Designing an antibody against a bacterial ester cyclase

The binder covers a surface of the ester cyclase where several loops and short stretches of strand join two helical patches, presenting charged side chains, glutamines and exposed backbone. The binder is an antibody Fv, numbered sequentially along each chain. All structures and outcomes here are computer predictions, with nothing measured experimentally.

Target sequence: MAQADLLTIYRDYLRCLNARRWDELSRFVSDEVVHNGVRLRLSGYRAMLESDTDATPDLQFVPEILIADDRVVSCRLFFRCTPQRAFLGFEPTGGQVSFAEHAFYRFEDGRIAEVWSVIDKEAVREQISDQR

Starting design: VH: QVQLVQSGAEVKKPGASVKVSCKASGYKFTRNDINWVRQATGQGLEWMGWMIPHNGETGYAQKFQGRVTMTRNTSISTAYMELSSLRSEDTAVYYCARGLGYDPKKKQIQSAVWGQGTTVTVSS VL: QSVLTQPPSVSAAPGQKVTISCSGSSSIIDLNPVYWYQQLPGTAPKLLIYSNKLRPSGIPDRFSGSKSGTSATLGITGLQTGDEADYYCGTNDPSENPGLVFGGGTKLTVL

Modelled complex:
Amino acid sequence: MAQADLLTIYRDYLRCLNARRWDELSRFVSDEVVHNGVRLRLSGYRAMLESDTDATPDLQFVPEILIADDRVVSCRLFFRCTPQRAFLGFEPTGGQVSFAEHAFYRFEDGRIAEVWSVIDKEAVREQISDQR
Amino acid sequence: QVQLVQSGAEVKKPGASVKVSCKASGYKFTRNDINWVRQATGQGLEWMGWMIPHNGETGYAQKFQGRVTMTRNTSISTAYMELSSLRSEDTAVYYCARGLGYDPKKKQIQSAVWGQGTTVTVSS
Amino acid sequence: QSVLTQPPSVSAAPGQKVTISCSGSSSIIDLNPVYWYQQLPGTAPKLLIYSNKLRPSGIPDRFSGSKSGTSATLGITGLQTGDEADYYCGTNDPSENPGLVFGGGTKLTVL
């Protein structure tokens, strides 16, 4: 059914991200993708993901909550990773950080067309501060 | 050289409690979670819980809920695991373990580090 | 009872290649990072592989990790007698038991 189809597609998208198969990203993301009100295009969206995952090579996109209707997937993703470079605006300490992302993905023709995302940067800030 | 040094072996009677310490050195203690894992003789690894040194938050495996308490004293870089209402089945080697870190000088991922283990024997 | 299934034992001759499998449900292993640990006799476990396929410093590249669907695999090439050990897979379990879960372990014998 349409809801089940979008959740299947979204899980495949996460597998693609976790495998760093950036050449396959066009299967899941529209060339005209908008992220938090910014028209990134596929190339910009890929660059954002590459930057984040390069800074934290052990980062994995792990879904804790996934809900969908026939057009939108909403999620809570949880991350535990060890930043090696500046990440989310914070210089690394060498320590581990854990934080959530909550997002909504609007799909068109089986591809992500628009993303609204909030990352819990305050959790990262508190952890980094305590690690200094 | 990251190191976790655990307290010595314990012999306990059923119904007693044991508190194992795990002293960290070679890194800032608040940078990484501490996990506690046990292993009975001839058996596999069994995860007991994690503790986050920076705020003291814990998560316990369901099997140990109500019997385990994991704490820390950040001023001496030491984690603790206390297991109460001991039974003979609790006879095991108890390990503390730190997760991955990053060494900015060497630009390398530091491996997870395990303590040497603490043997706890529960016998009447 | 482990949610991760490993064969109880494997064996191979020195210089050979061996693989050790780790199977679980799609909700556990597919999207959660997989770790591999080596436990030499009488010692604490040692991390070999994290995040499915990455090696911490000091782990030689003859140890490799991979993951496909609900199965993860540790590969060891150029087997040495010192590789004789118990090997455990682990992953995060976000369900009712948050934190690390281990497979039952695989004893590797080098003949």

Round 1. Problem: How does the starting design respond to heavy-chain T30R with light-chain D30G? Solution: The variant underperforms badly in silico and cannot be placed reliably on the target. Heavy-chain T30 normally hydrogen-bonds to the backbone of target D130, while light-chain D30 forms a salt bridge with target R15. Glycine cannot supply that charge pairing, but either swap could be responsible.

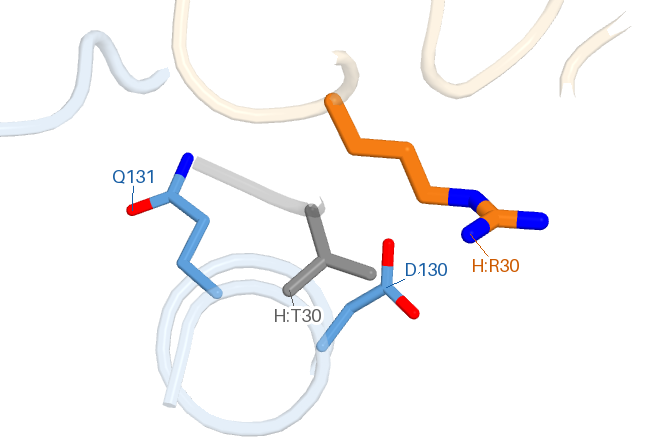
Heavy-chain T30R is shown with the old side chain gray, the new one orange, and target D130 and Q131 blue. In every panel, a dashed line is a polar contact in that particular model; some don't hold up in repeat predictions, and the text doesn't count them.

Round 2. Problem: What follows from heavy-chain D33S in CDR-H1? Solution: It underperforms the start in silico. The aspartate makes a salt bridge with target R80, which neutral serine cannot reproduce. That loss plausibly explains why the modelled pose becomes uncertain.

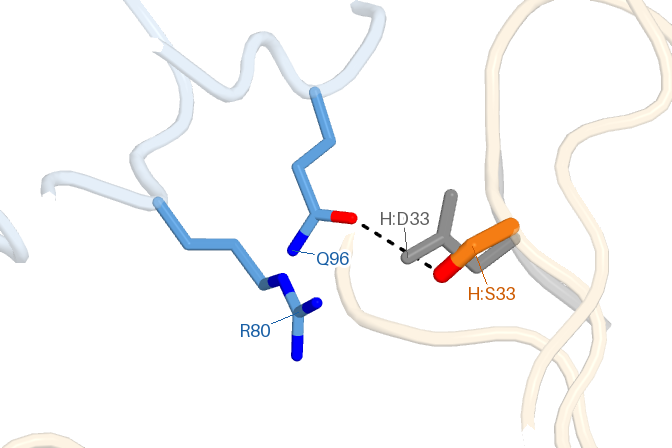
Heavy-chain D33S appears beside target R80 and Q96.

Round 3. Problem: What happens with light-chain P33G and N92K together? Solution: Computed performance falls far below the start, and no dependable pose emerges. Originally, light-chain P33 rests against target Q60, and light-chain N92 grazes target R80. Glycine may loosen CDR-L1, or lysine may repel the arginine.

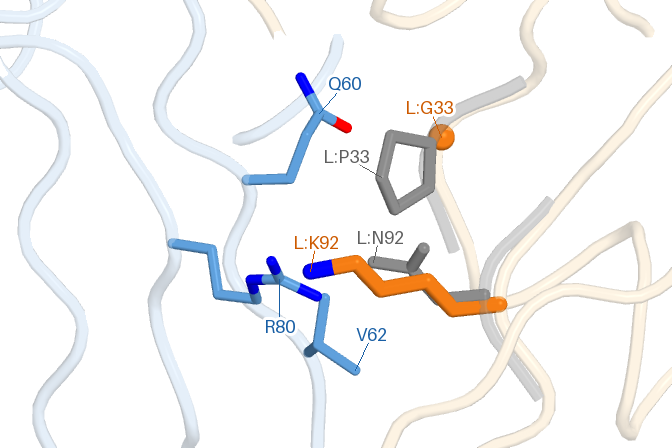
Light-chain P33G and N92K are laid onto the earlier design's pose, with target Q60, V62 and R80.

Round 4. Problem: How does heavy-chain Y102F, which removes a hydroxyl from CDR-H3, fare? Solution: It outperforms the start in silico and becomes the best design so far. Both residues lie against target Q84 and G94 and share a backbone-to-backbone hydrogen bond with that glycine. The hydroxyl seems dispensable, though the unchanged contacts do not explain the gain.

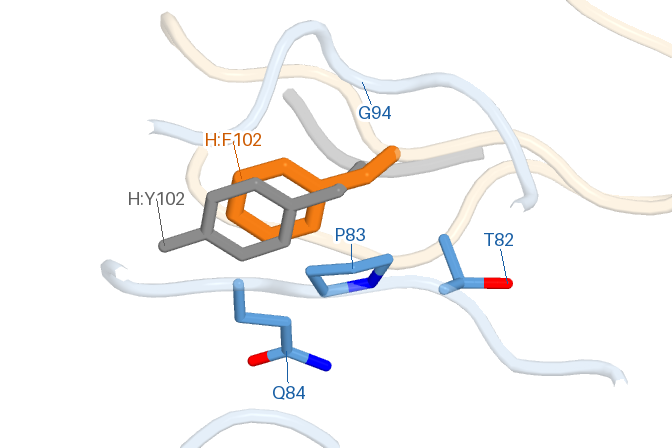
Heavy-chain Y102F is drawn with target T82, P83, Q84 and G94.

Round 5. Problem: What does light-chain L54Y do in CDR-L2? Solution: In silico, it underperforms the best design so far by a wide margin. Leucine nestles against target P57 and D58, whereas the tyrosine variant has no trustworthy placement. The larger, more rigid side chain may fit poorly against this loop.

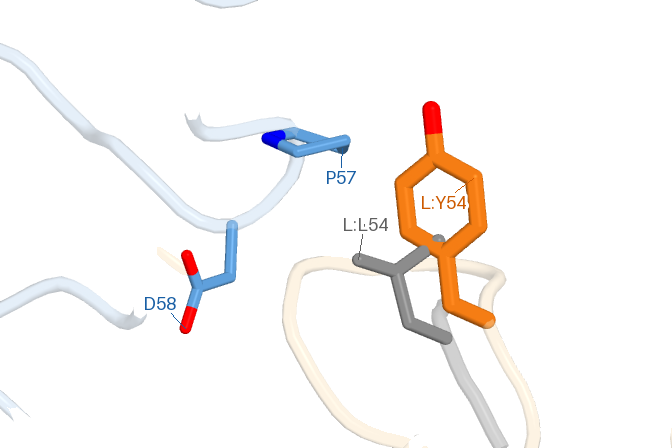
Light-chain L54Y is shown near target P57 and D58.

Round 6. Problem: What comes of pairing heavy-chain P104L and I109M in CDR-H3? Solution: The pair greatly outperforms the best design so far in silico, and both swaps carry forward. Where proline has no consistent contact, leucine reaches target P92 and T93. Methionine keeps isoleucine's contact with target T82, while light-chain L54 loses touch with target D58. Added packing along the target loop is a likely benefit, but neither swap can take the credit separately.

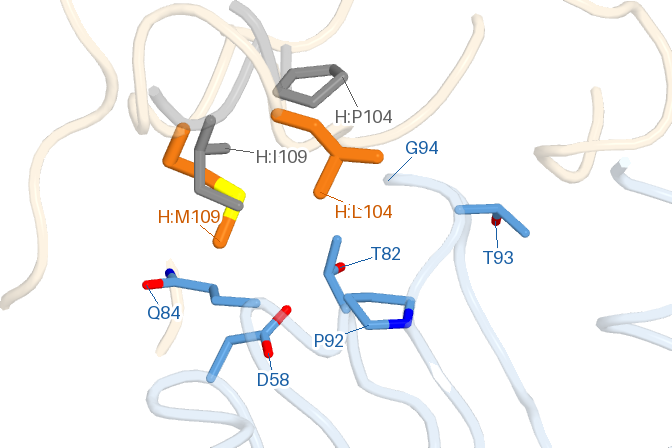
Heavy-chain P104L and I109M appear with target D58, T82, Q84, P92, T93 and G94.

Round 7. Problem: How do heavy-chain F102E and light-chain L54V affect the design? Solution: Together they underperform severely in silico, leaving the pose unresolved. Glutamate puts a charge where an aromatic ring meets target Q84 and G94, and valine shortens the side chain touching target P57. Either could cost useful packing.

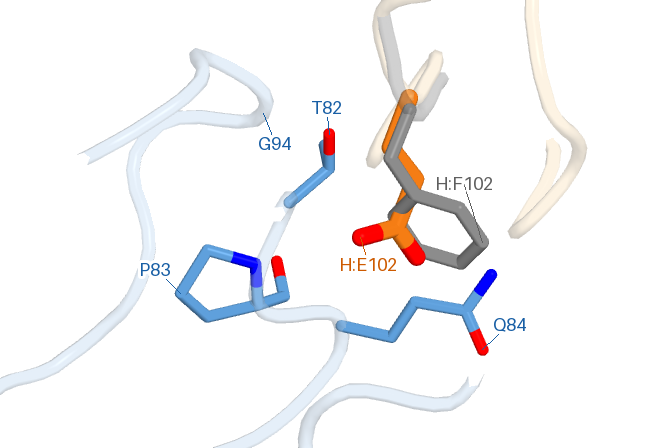
Heavy-chain F102E is displayed with target T82, P83, Q84 and G94.

Round 8. Problem: What is the effect of heavy-chain L100V in CDR-H3? Solution: This swap outperforms the best design so far in silico and is kept. Leucine and valine both merely brush target D58 and T82, but light-chain L54 regains contact with target D58. The smaller side chain may help indirectly, by letting nearby loops settle.

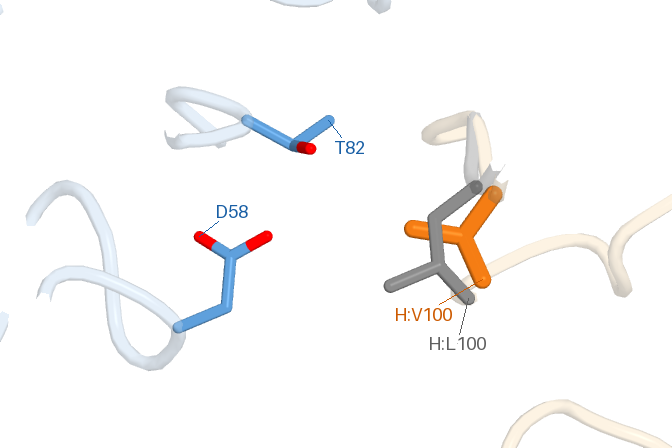
Heavy-chain L100V is seen alongside target D58 and T82.

Round 9. Problem: What if heavy-chain F102N accompanies light-chain D30G? Solution: The computed result is far poorer, with no reliable pose. These swaps remove both the ring lying against target Q84 and G94 and the charge paired with target R15. As in round 1, light-chain D30G has a companion, so its own cost is unknown.

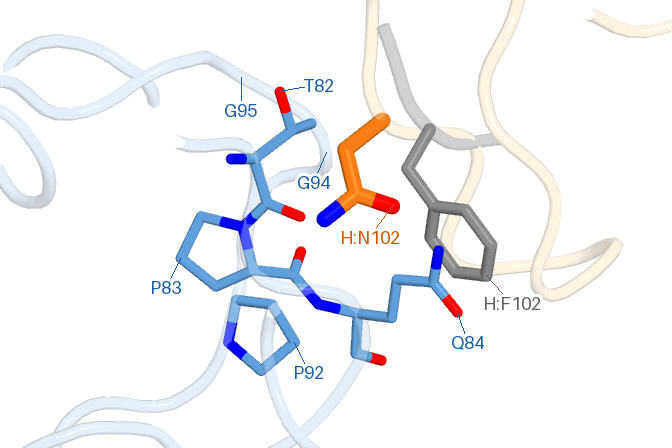
Heavy-chain F102N is overlaid on the earlier design's pose, with target T82, P83, Q84, P92, G94 and G95.

Round 10. Problem: Where does heavy-chain M109L leave the design? Solution: It underperforms heavily in silico. Methionine by now touches target T82 and Q84, whereas leucine holds no lasting contact, perhaps because its shape fits this spot poorly. Contacts gained elsewhere do not compensate: heavy-chain D33 forms a salt bridge with target R80, heavy-chain L104 meets target G94, and light-chain Y50 hydrogen-bonds to target D58.

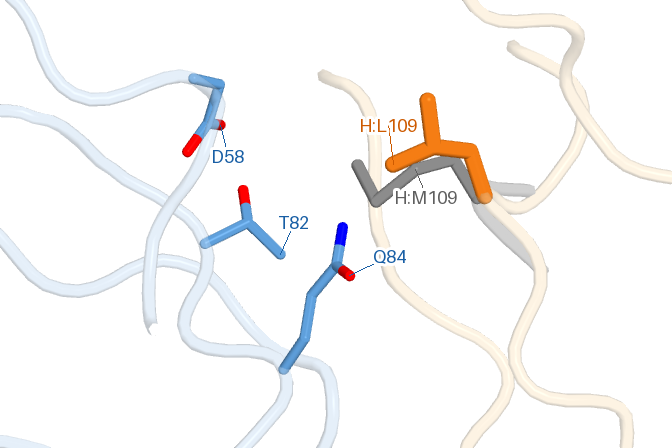
Heavy-chain M109L is drawn beside target D58, T82 and Q84.

Round 11. Problem: How do heavy-chain R31Y in CDR-H1 and H54D in CDR-H2 perform together? Solution: They fall far behind the best design so far in silico, and their placement is uncertain. Beforehand, heavy-chain R31 lies against target G95 and Q131 and hydrogen-bonds to the backbones of target Q96 and Q131. Heavy-chain H54 contacts target E126, Q127 and D130, with a hydrogen bond to the last. That acidic helix may repel aspartate, and tyrosine may lack arginine's flexible reach.

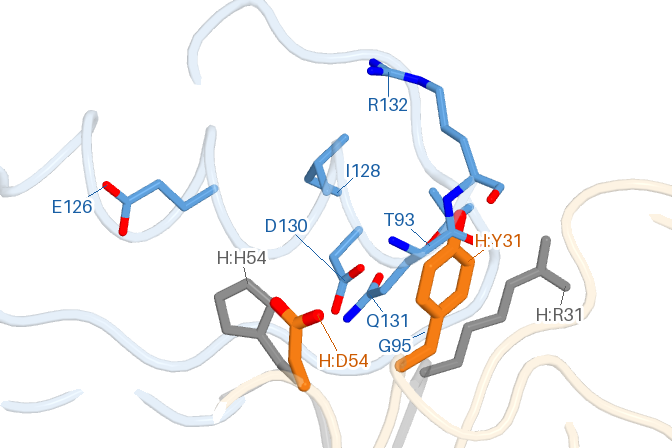
Heavy-chain R31Y and H54D are superimposed on the earlier design's pose, with target residues including G95, E126, D130 and Q131.

Round 12. Problem: What does heavy-chain L104F change? Solution: It performs about equally in silico, so leucine stays. Phenylalanine retains the contacts with target P92 and T93 and adds target Q84 and G94. Touching more of the target does not necessarily improve predicted binding.

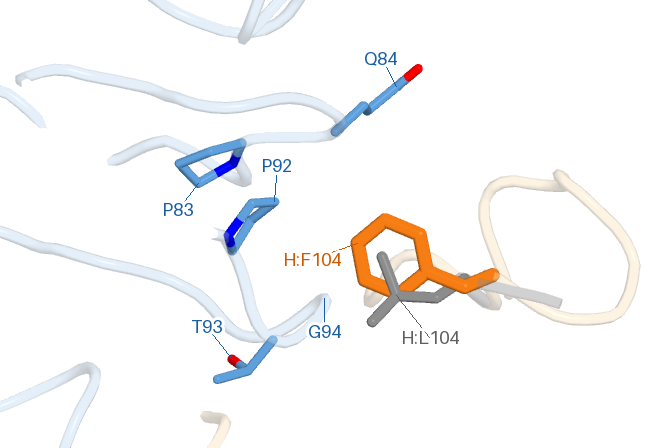
Heavy-chain L104F appears with target P83, Q84, P92, T93 and G94.

Round 13. Problem: What results from heavy-chain V100Y with light-chain L31H? Solution: The combination underperforms sharply in silico and yields no convincing pose. Heavy-chain V100 only skims target D58 and T82, so a bulky tyrosine may crowd that spot. Light-chain L31 sits against target L14, R15 and P63, a partly nonpolar patch that may suit histidine less well. The two effects cannot be separated.

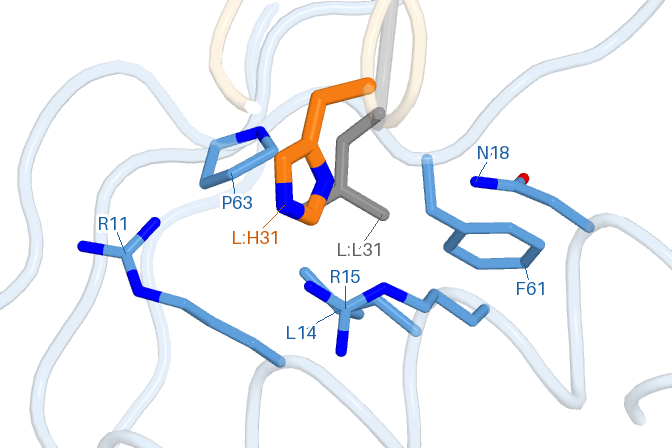
Light-chain L31H is shown among target R11, L14, R15, N18, F61 and P63.

Round 14. Problem: How does heavy-chain D33G compare with the best design so far? Solution: It underperforms by a large margin in silico, with the pose left in doubt. The aspartate now hydrogen-bonds to target Q96, and glycine has no side chain to offer. Since serine also falls short in round 2, aspartate's reach or charge probably matters.

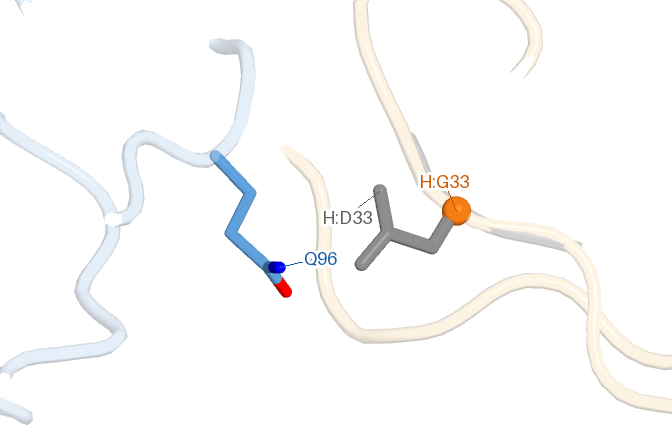
Heavy-chain D33G is laid onto the earlier design's pose beside target Q96.

The best design overall comes from round 8 and carries heavy-chain L100V, Y102F, P104L and I109M, with the light chain unchanged. It far outperforms the start in silico, and its interface is predicted with confidence.

Final design: VH: QVQLVQSGAEVKKPGASVKVSCKASGYKFTRNDINWVRQATGQGLEWMGWMIPHNGETGYAQKFQGRVTMTRNTSISTAYMELSSLRSEDTAVYYCARGVGFDLKKKQMQSAVWGQGTTVTVSS VL: QSVLTQPPSVSAAPGQKVTISCSGSSSIIDLNPVYWYQQLPGTAPKLLIYSNKLRPSGIPDRFSGSKSGTSATLGITGLQTGDEADYYCGTNDPSENPGLVFGGGTKLTVL

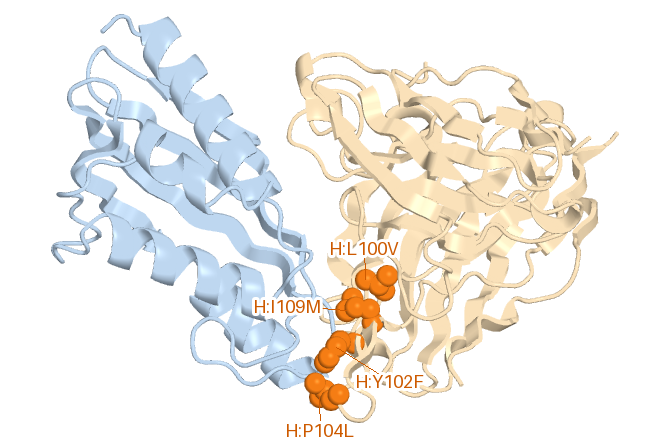
The whole final complex shows the target in pale blue, the binder in pale orange, and side chains that differ from the start as orange spheres.

For this target, the predictions favor a CDR-H3 with well-fitted hydrophobic side chains. On the heavy chain, that means phenylalanine at 102 against target Q84 and G94, leucine or phenylalanine at 104 against target P92 and T93, methionine at 109 against target T82 and Q84, and a compact valine at 100.

Around that loop, they favor aspartate at heavy-chain 33, near target R80 and Q96, and leucine at light-chain 54, against target P57 and D58. Paired swaps give weaker support for keeping hydrogen-bonding heavy-chain T30, R31 and H54, acidic light-chain D30, and nonpolar light-chain L31. The predictions argue against serine or glycine at heavy-chain 33, leucine at heavy-chain 109 and tyrosine at light-chain 54, and more tentatively against glutamate or asparagine at heavy-chain 102 and glycine at light-chain 30 or 33.